Side-chain swaps in a minibinder against a GNAT family N-acetyltransferase

The target is a GNAT family N-acetyltransferase from Phyllobacteriaceae: MAHEVVPLTREHLLEWYGEDGKGPTVRGIAGLVDGKLAAVAGFWFSGGTVIAFCSLKDEARPYRHAIHRTALSLLNDAKARHKRIIAMRDKDEKTSEKWLSRLGFKPDDGDVWIWQTSD

The starting binder has 72 residues: MSETARELIAIYREIARDARRERRAEGLSAKLSPELSQKLMQKALVRAADQGLVISPKDVAFLMEEAKRMMN

Modelled complex:
Amino acid sequence: MAHEVVPLTREHLLEWYGEDGKGPTVRGIAGLVDGKLAAVAGFWFSGGTVIAFCSLKDEARPYRHAIHRTALSLLNDAKARHKRIIAMRDKDEKTSEKWLSRLGFKPDDGDVWIWQTSD
Amino acid sequence: MSETARELIAIYREIARDARRERRAEGLSAKLSPELSQKLMQKALVRAADQGLVISPKDVAFLMEEAKRMMN
Repeated sequence: MAHEVVPLTREHLLEWYGEDGKGPTVRGIAGLVDGKLAAVAGFWFSGGTVIAFCSLKDEARPYRHAIHRTALSLLNDAKARHKRIIAMRDKDEKTSEKWLSRLGFKPDDGDVWIWQTSD
Repeated sequence: MSETARELIAIYREIARDARRERRAEGLSAKLSPELSQKLMQKALVRAADQGLVISPKDVAFLMEEAKRMMN
């Protein structure tokens, strides 16, 4: 069983979500397991909105740390260029609160988490 | 509730209704699993952004509450 992390494409988003939009800029990664799309992670940007996403199929979970490390690089780039990033916490991931908190996100309203510059 | 939140919720409702219809047509339960609901919320956010909506954290919170309500 082989895994790869590659740049995220709109074709990956179309396969994963059934829609990729025509307008928003997207930057991210895709995780492949045995050549098949098994994970997506990244950010999309529109009109000053930056929204983080991360979703894994079960077959990608053994590789979640590699996916997260690459996504962290993208997150740090996003933090350098933007004042606020919005994330929807996945309640089905028990460690998501600790992970988002370590990344500098704070809970805002229930399962919405926000990273914001210190200014 | 902002106009953007209302539009975002309307987009989600349309997407969720279509997903339920497809599942019924395939003989599956029309209830939306948490995993499927998460995918549909992302689809709604992408579609809203594509339409030019500027989405705030409060708008996302309203979307998440609607998604919870519709998982019945």

The site includes a target helix carrying W16 and Y17, the loop from G18 to P24, and strands that present W44, I51, I86, M88 and V112. The binder meets it with helices 2 and 3 and the loop between them. All structures here are computed, and every statement about binding is a prediction from a modeled interface, not a measurement. Each variant is compared with the template, meaning the best design so far.

The first variant combines E35K, Q38H and D50N in binder helix 2. E35 has no lasting partner, Q38 grazes target M88, and D50 rests on target P24 while hydrogen bonding to the backbone of K22 and G23. Through these swaps, predicted affinity rises. K35 bonds to the backbone of target D92, though it sits near the positive R61, and H38 lies against target M88 and D90. N50 keeps the backbone bonds and meets target G21. Shedding negative charge beside an acidic surface may help, but no single swap can take the credit. All three enter the template.

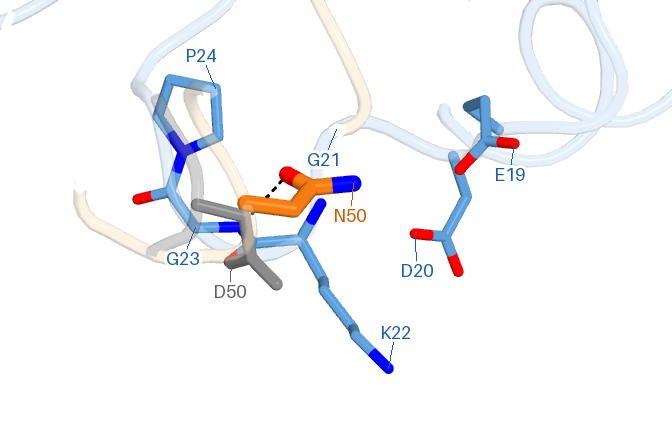
D50N beside target residues E19 to P24, with the old side chain gray, the new one orange and the target's residues blue. Here and below, any dashes link polar atoms that lie close in one sampled model; the text goes by what most predictions agree on, which may be fewer bonds.

I55Q changes the binder's connecting loop, where the isoleucine leans on target W44 and its backbone bonds to target S46 and T49. With I55Q in place, predicted binding falls sharply. The complex cannot be modeled reliably, so there are no new contacts to read. Possibly the loop needs a hydrophobic side chain to hold it in position. I55 stays.

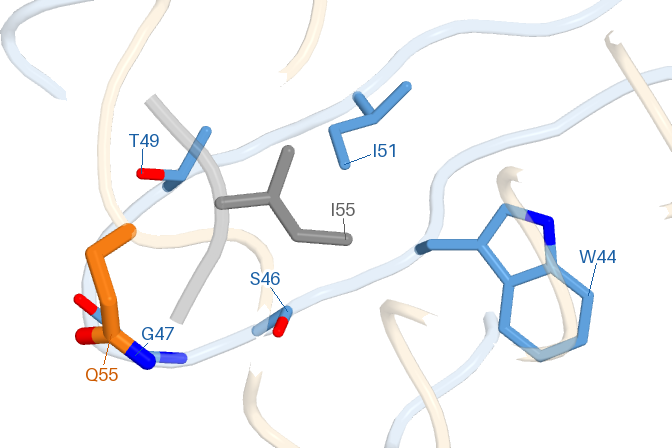
I55Q with target W44, S46, T49 and I51.

Next come M41Q in helix 2 and M64A and K68R in helix 3. Both binder methionines touch target M88, M64 also reaches target D111 and V112, and K68 sits near target K91. The set makes predicted binding weaker. Q41 still meets target M88, but A64 and R68 only brush the surface, and binder Q42 and L45 lose hold of that methionine. Thinner cover over this hydrophobic patch is a likely cost, despite new salt bridges from binder K35. The template is unchanged.

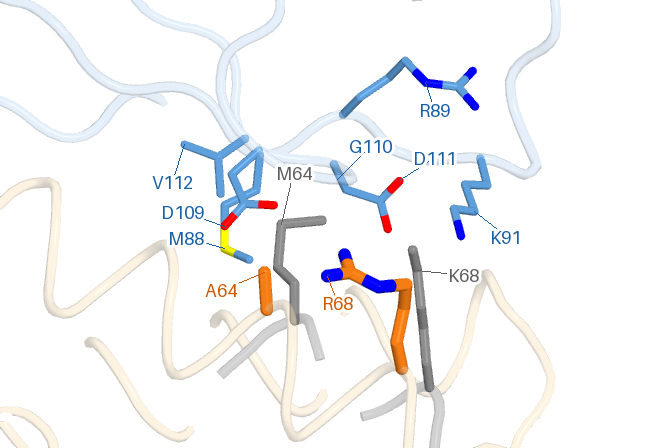
M64A and K68R with target M88, K91, D111 and V112.

V46L adds a carbon to a helix 2 residue that rests against target E19. Provided V46L is present, the binder's hold is expected to tighten greatly. The leucine keeps that contact and extends to target Y17 and W44, while binder Q42 gains a hydrogen bond to W44. It probably fills space between the aromatic rings that valine cannot reach, and leucine also suits a helix better. V46L joins the template.

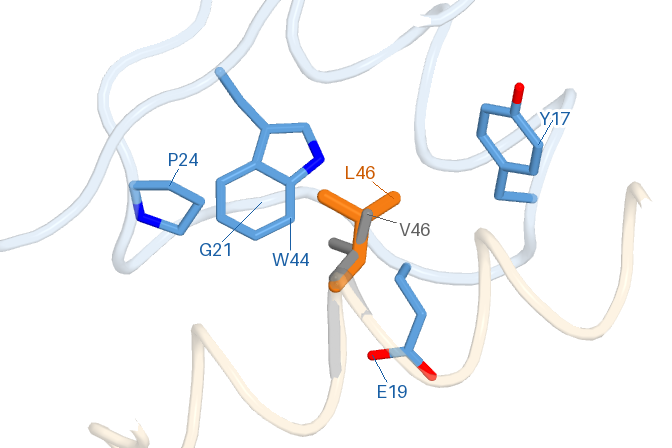
V46L with target Y17, E19, P24 and W44.

Q42E alters a helix 2 glutamine that lies against target Y17 and M88 and bonds to W44. This swap lowers the modeled affinity. E42 hydrogen bonds to target Y17 and touches F53, while binder H38 loses a bond to the backbone of target M88. The two side chains are similar in shape, so the likely penalty is partly burying a charge among aromatic residues. Q42 is kept.

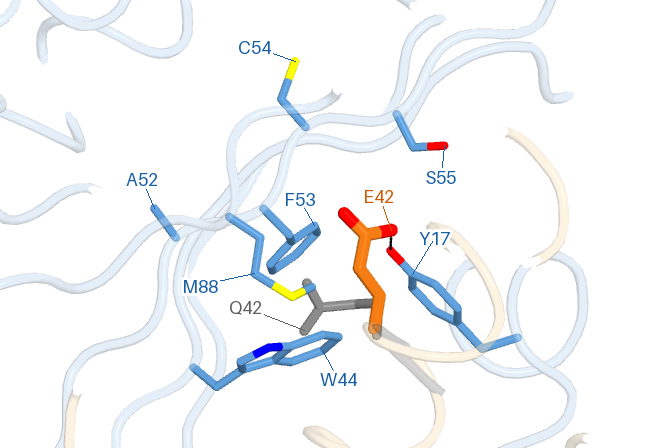
Q42E with target Y17, W44, F53 and M88.

R47K, also in helix 2, replaces an arginine that forms a salt bridge with target E19. With lysine in place, predicted binding stays about level. K47 touches target E19 without the bridge, and binder N50 picks up a hydrogen bond to that glutamate. The bridge seems to be worth little, as is common where water competes for the charges. The template keeps R47.

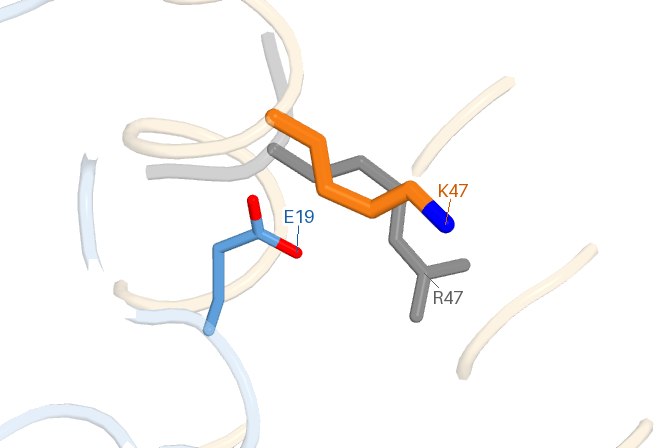
R47K with target E19.

K39R, N50M and M64Q arrive together. Binder K39 lies on target W16 and Y17, N50 bonds to the target backbone at K22 and G23, and M64 covers target M88, D111 and V112. The combination makes computed binding much weaker. R39 and Q64 find backbone bonds at target W16 and D111, respectively, but Q64 loses V112. M50 touches target G21 and P24 without the asparagine's hydrogen bonds. Either loss could matter, and none of the swaps is kept.

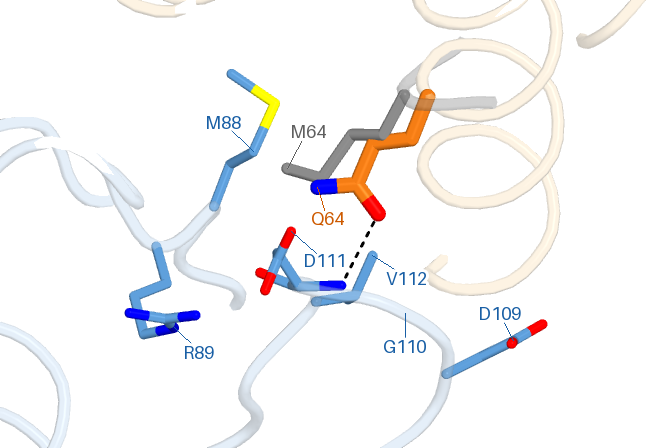
M64Q with target M88, D111 and V112.

L45V shortens a helix 2 side chain that spans target I51 and M88. Given this swap, the binder's hold is predicted to loosen. V45 reaches only target I51, and binder Q42 and A49 lose interactions with target W44. Leucine's length appears necessary to bridge the patch and seat its neighbors, so L45 stays.

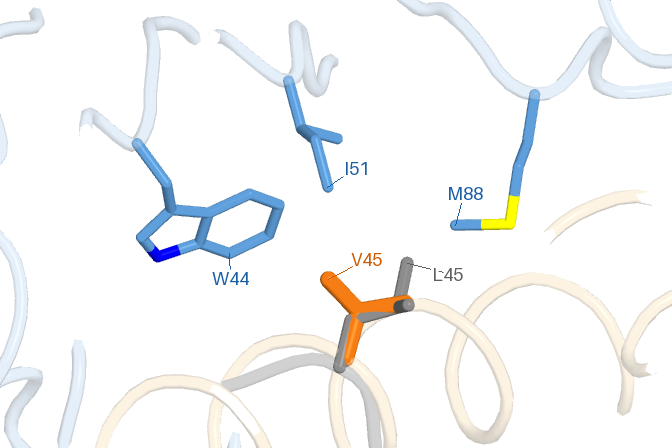
L45V with target W44, I51 and M88.

A49M, N50Y and V60Y each add bulk. Binder A49 faces target P24 and W44, N50 holds the target loop's backbone, and V60 in helix 3 sits on target I86, M88 and V112. Through these changes, predicted affinity drops steeply. M49 adds target S46, Y50 spreads along the target loop, and Y60 adds target I51 and a bond to the M88 backbone. However, the asparagine's hydrogen bonds vanish and binder L45 comes off target M88. Crowding or lost polar pairing may outweigh the added contact. The template stands.

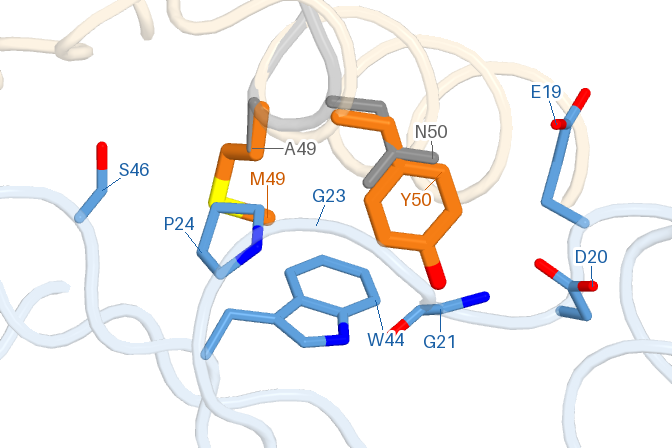
N50Y and A49M with target E19, D20, G21, G23, P24, W44 and S46.

K39V replaces the helix 2 lysine lying along target W16 and Y17. With valine there, modeled binding is about the same. V39 retains only target Y17, which suggests that reaching W16 adds little. K39 remains in the template.

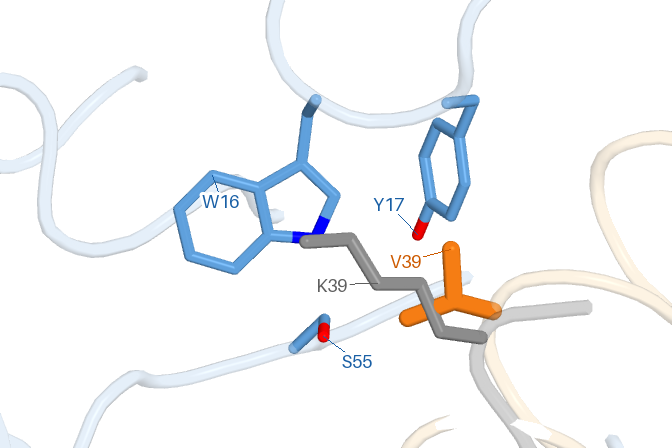
K39V with target W16, Y17 and S55.

A49L enlarges the helix 2 alanine facing target P24 and W44. The swap makes predicted binding stronger. L49 keeps both partners and adds target T49, while binder Q42 trades its contacts with target W44 and M88 for hydrogen bonds to Y17 and the C54 backbone. Leucine probably fills spare room beside the tryptophan, so size alone at this position is unlikely to explain the earlier result with A49M. A49L is carried forward.

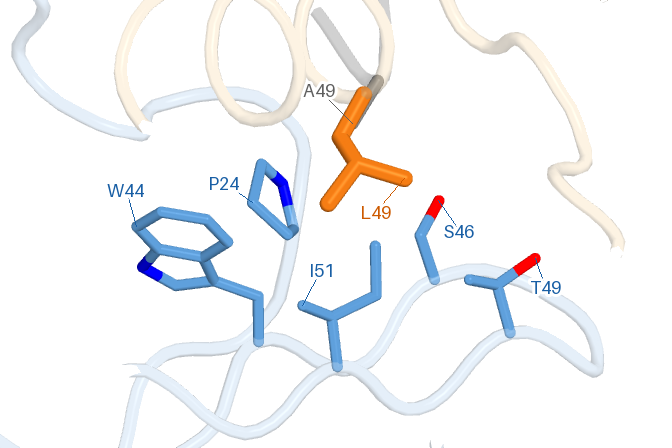
A49L with target P24, W44, S46 and T49.

V60F puts a ring where the binder's valine meets target I86, M88 and V112. Provided V60F is present, the hold is expected to loosen. F60 adds target I51, but binder L45 loses target M88 and binder L49 loses target T49. The ring seems to displace its neighbors, which would also fit the variant containing V60Y. V60 stays.

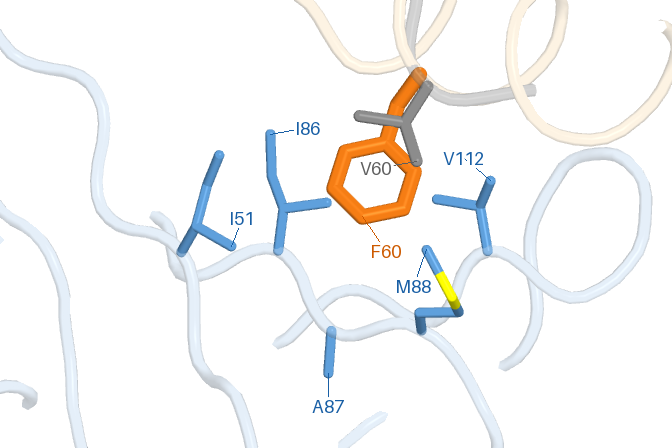
V60F with target I51, I86, M88 and V112.

R47M removes the binder charge that pairs with target E19. Under this swap, predicted affinity holds roughly steady. M47 still touches target E19, but the salt bridge is gone, as is the one from binder K43. This supports the idea that charge pairing here contributes little. The template is unchanged.

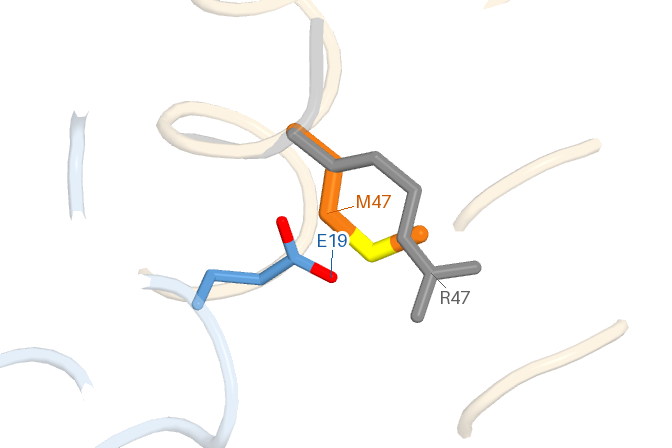
R47M with target E19.

H38R, V54E and K68E span helix 2, the loop and helix 3. Binder H38 rests on target M88 and D90, V54 skims target T49, and K68 is near the like-charged target K91. With all three in place, computed binding stays about level. R38 forms a salt bridge with target D90 and bonds to the backbone of M88 and R89. E54 bonds to the backbone of target G48, and E68 pairs with target K91. These polar contacts may only repay the cost of shedding water, or the swaps may offset one another. None is adopted.

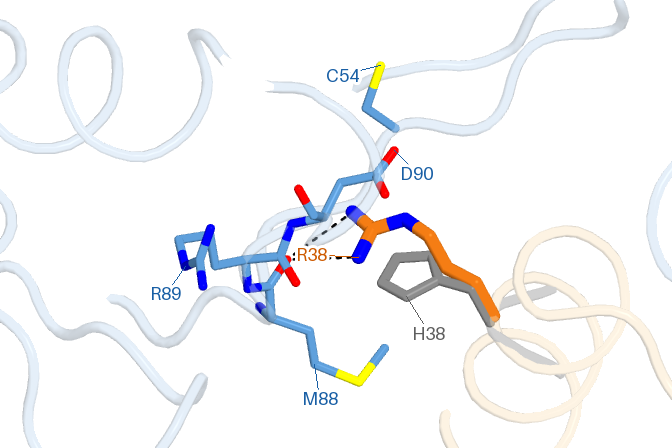
H38R with target M88, R89 and D90.

L63Y changes a helix 3 leucine that only just reaches target M88. The swap makes predicted binding weaker. Y63 is just as marginal, while binder M41 loses target M88 and binder Q42, L45 and K68 gain contacts. These shifts do not clearly explain the result. L63 is kept.

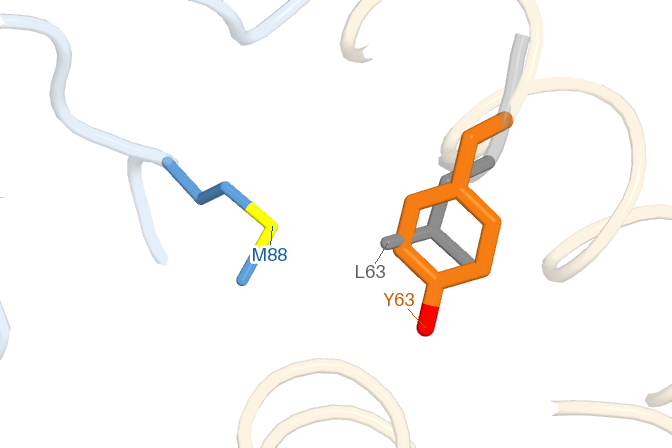
L63Y with target M88.

A16V lies in binder helix 1, where the alanine makes no persistent contact with the target. Given A16V, the predicted hold is much the same. Valine finds no partner either, presumably because it is too far from the interface. The template keeps A16.

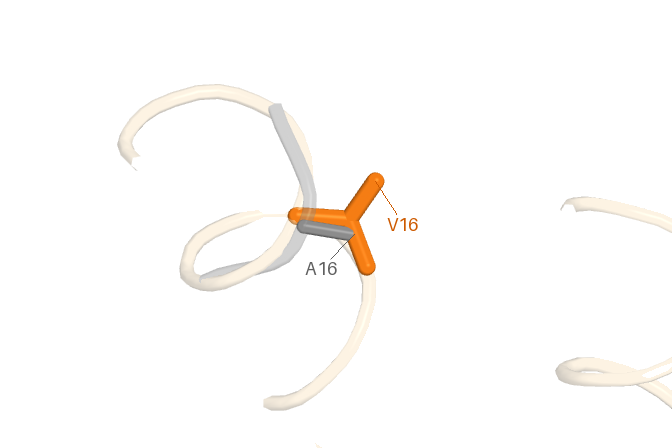
A16V in the binder, with no target residue near enough to draw.

L46V, R47Y and L49P all fall in helix 2. Binder L46 nestles among target L13, Y17, E19, G21, P24 and W44, R47 pairs with target E19, and L49 covers target P24, W44 and T49. Through these swaps, predicted affinity falls a long way. V46 retains only target W44, Y47 hardly reaches target E19, and P49 meets target P24 and S46. Undoing V46L probably costs a good deal, and proline may distort the helix, though the effects cannot be separated. The swaps are not kept.

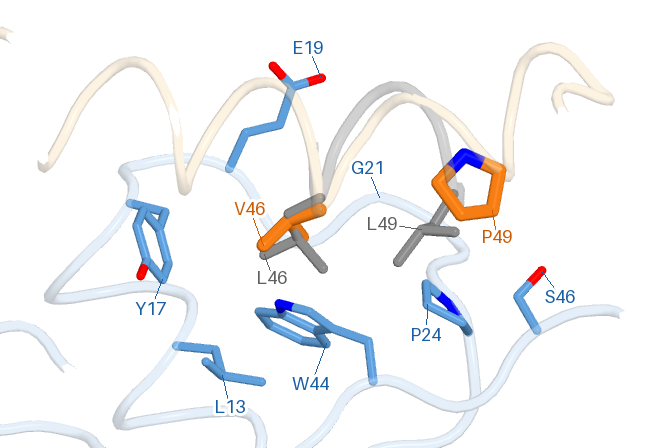
L46V and L49P with target L13, Y17, E19, G21, P24, W44 and S46.

The best design carries E35K, Q38H, V46L, A49L and D50N, and is predicted to bind far better than the start: MSETARELIAIYREIARDARRERRAEGLSAKLSPKLSHKLMQKALLRALNQGLVISPKDVAFLMEEAKRMMN

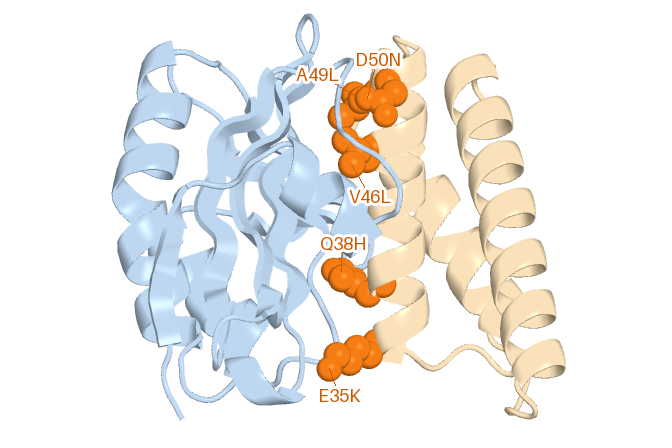
The whole final complex, with the target pale blue, the binder pale orange and the side chains that differ from the start as orange spheres.

The predictions favor a binder with leucines at 45, 46 and 49, the first spanning target I51 and M88 and the others filling the space around target Y17, P24 and W44. They also favor a neutral glutamine at binder position 42, isoleucine at 55, a compact valine at 60 and leucine at 63. Asparagine at 50 for the target loop's backbone, methionines at 41 and 64 over target M88, and binder K35 and H38 all belong to the preferred design, but their support comes only from combined swaps.

Binder positions 16, 39 and 47 tolerate the single swaps tried, and added salt bridges bring no clear predicted gain. The changes to avoid in the binder are a negative charge at 42, shorter side chains at 45 or 46, a polar residue at 55, aromatic rings at 60 or 63, and probably proline within helix 2.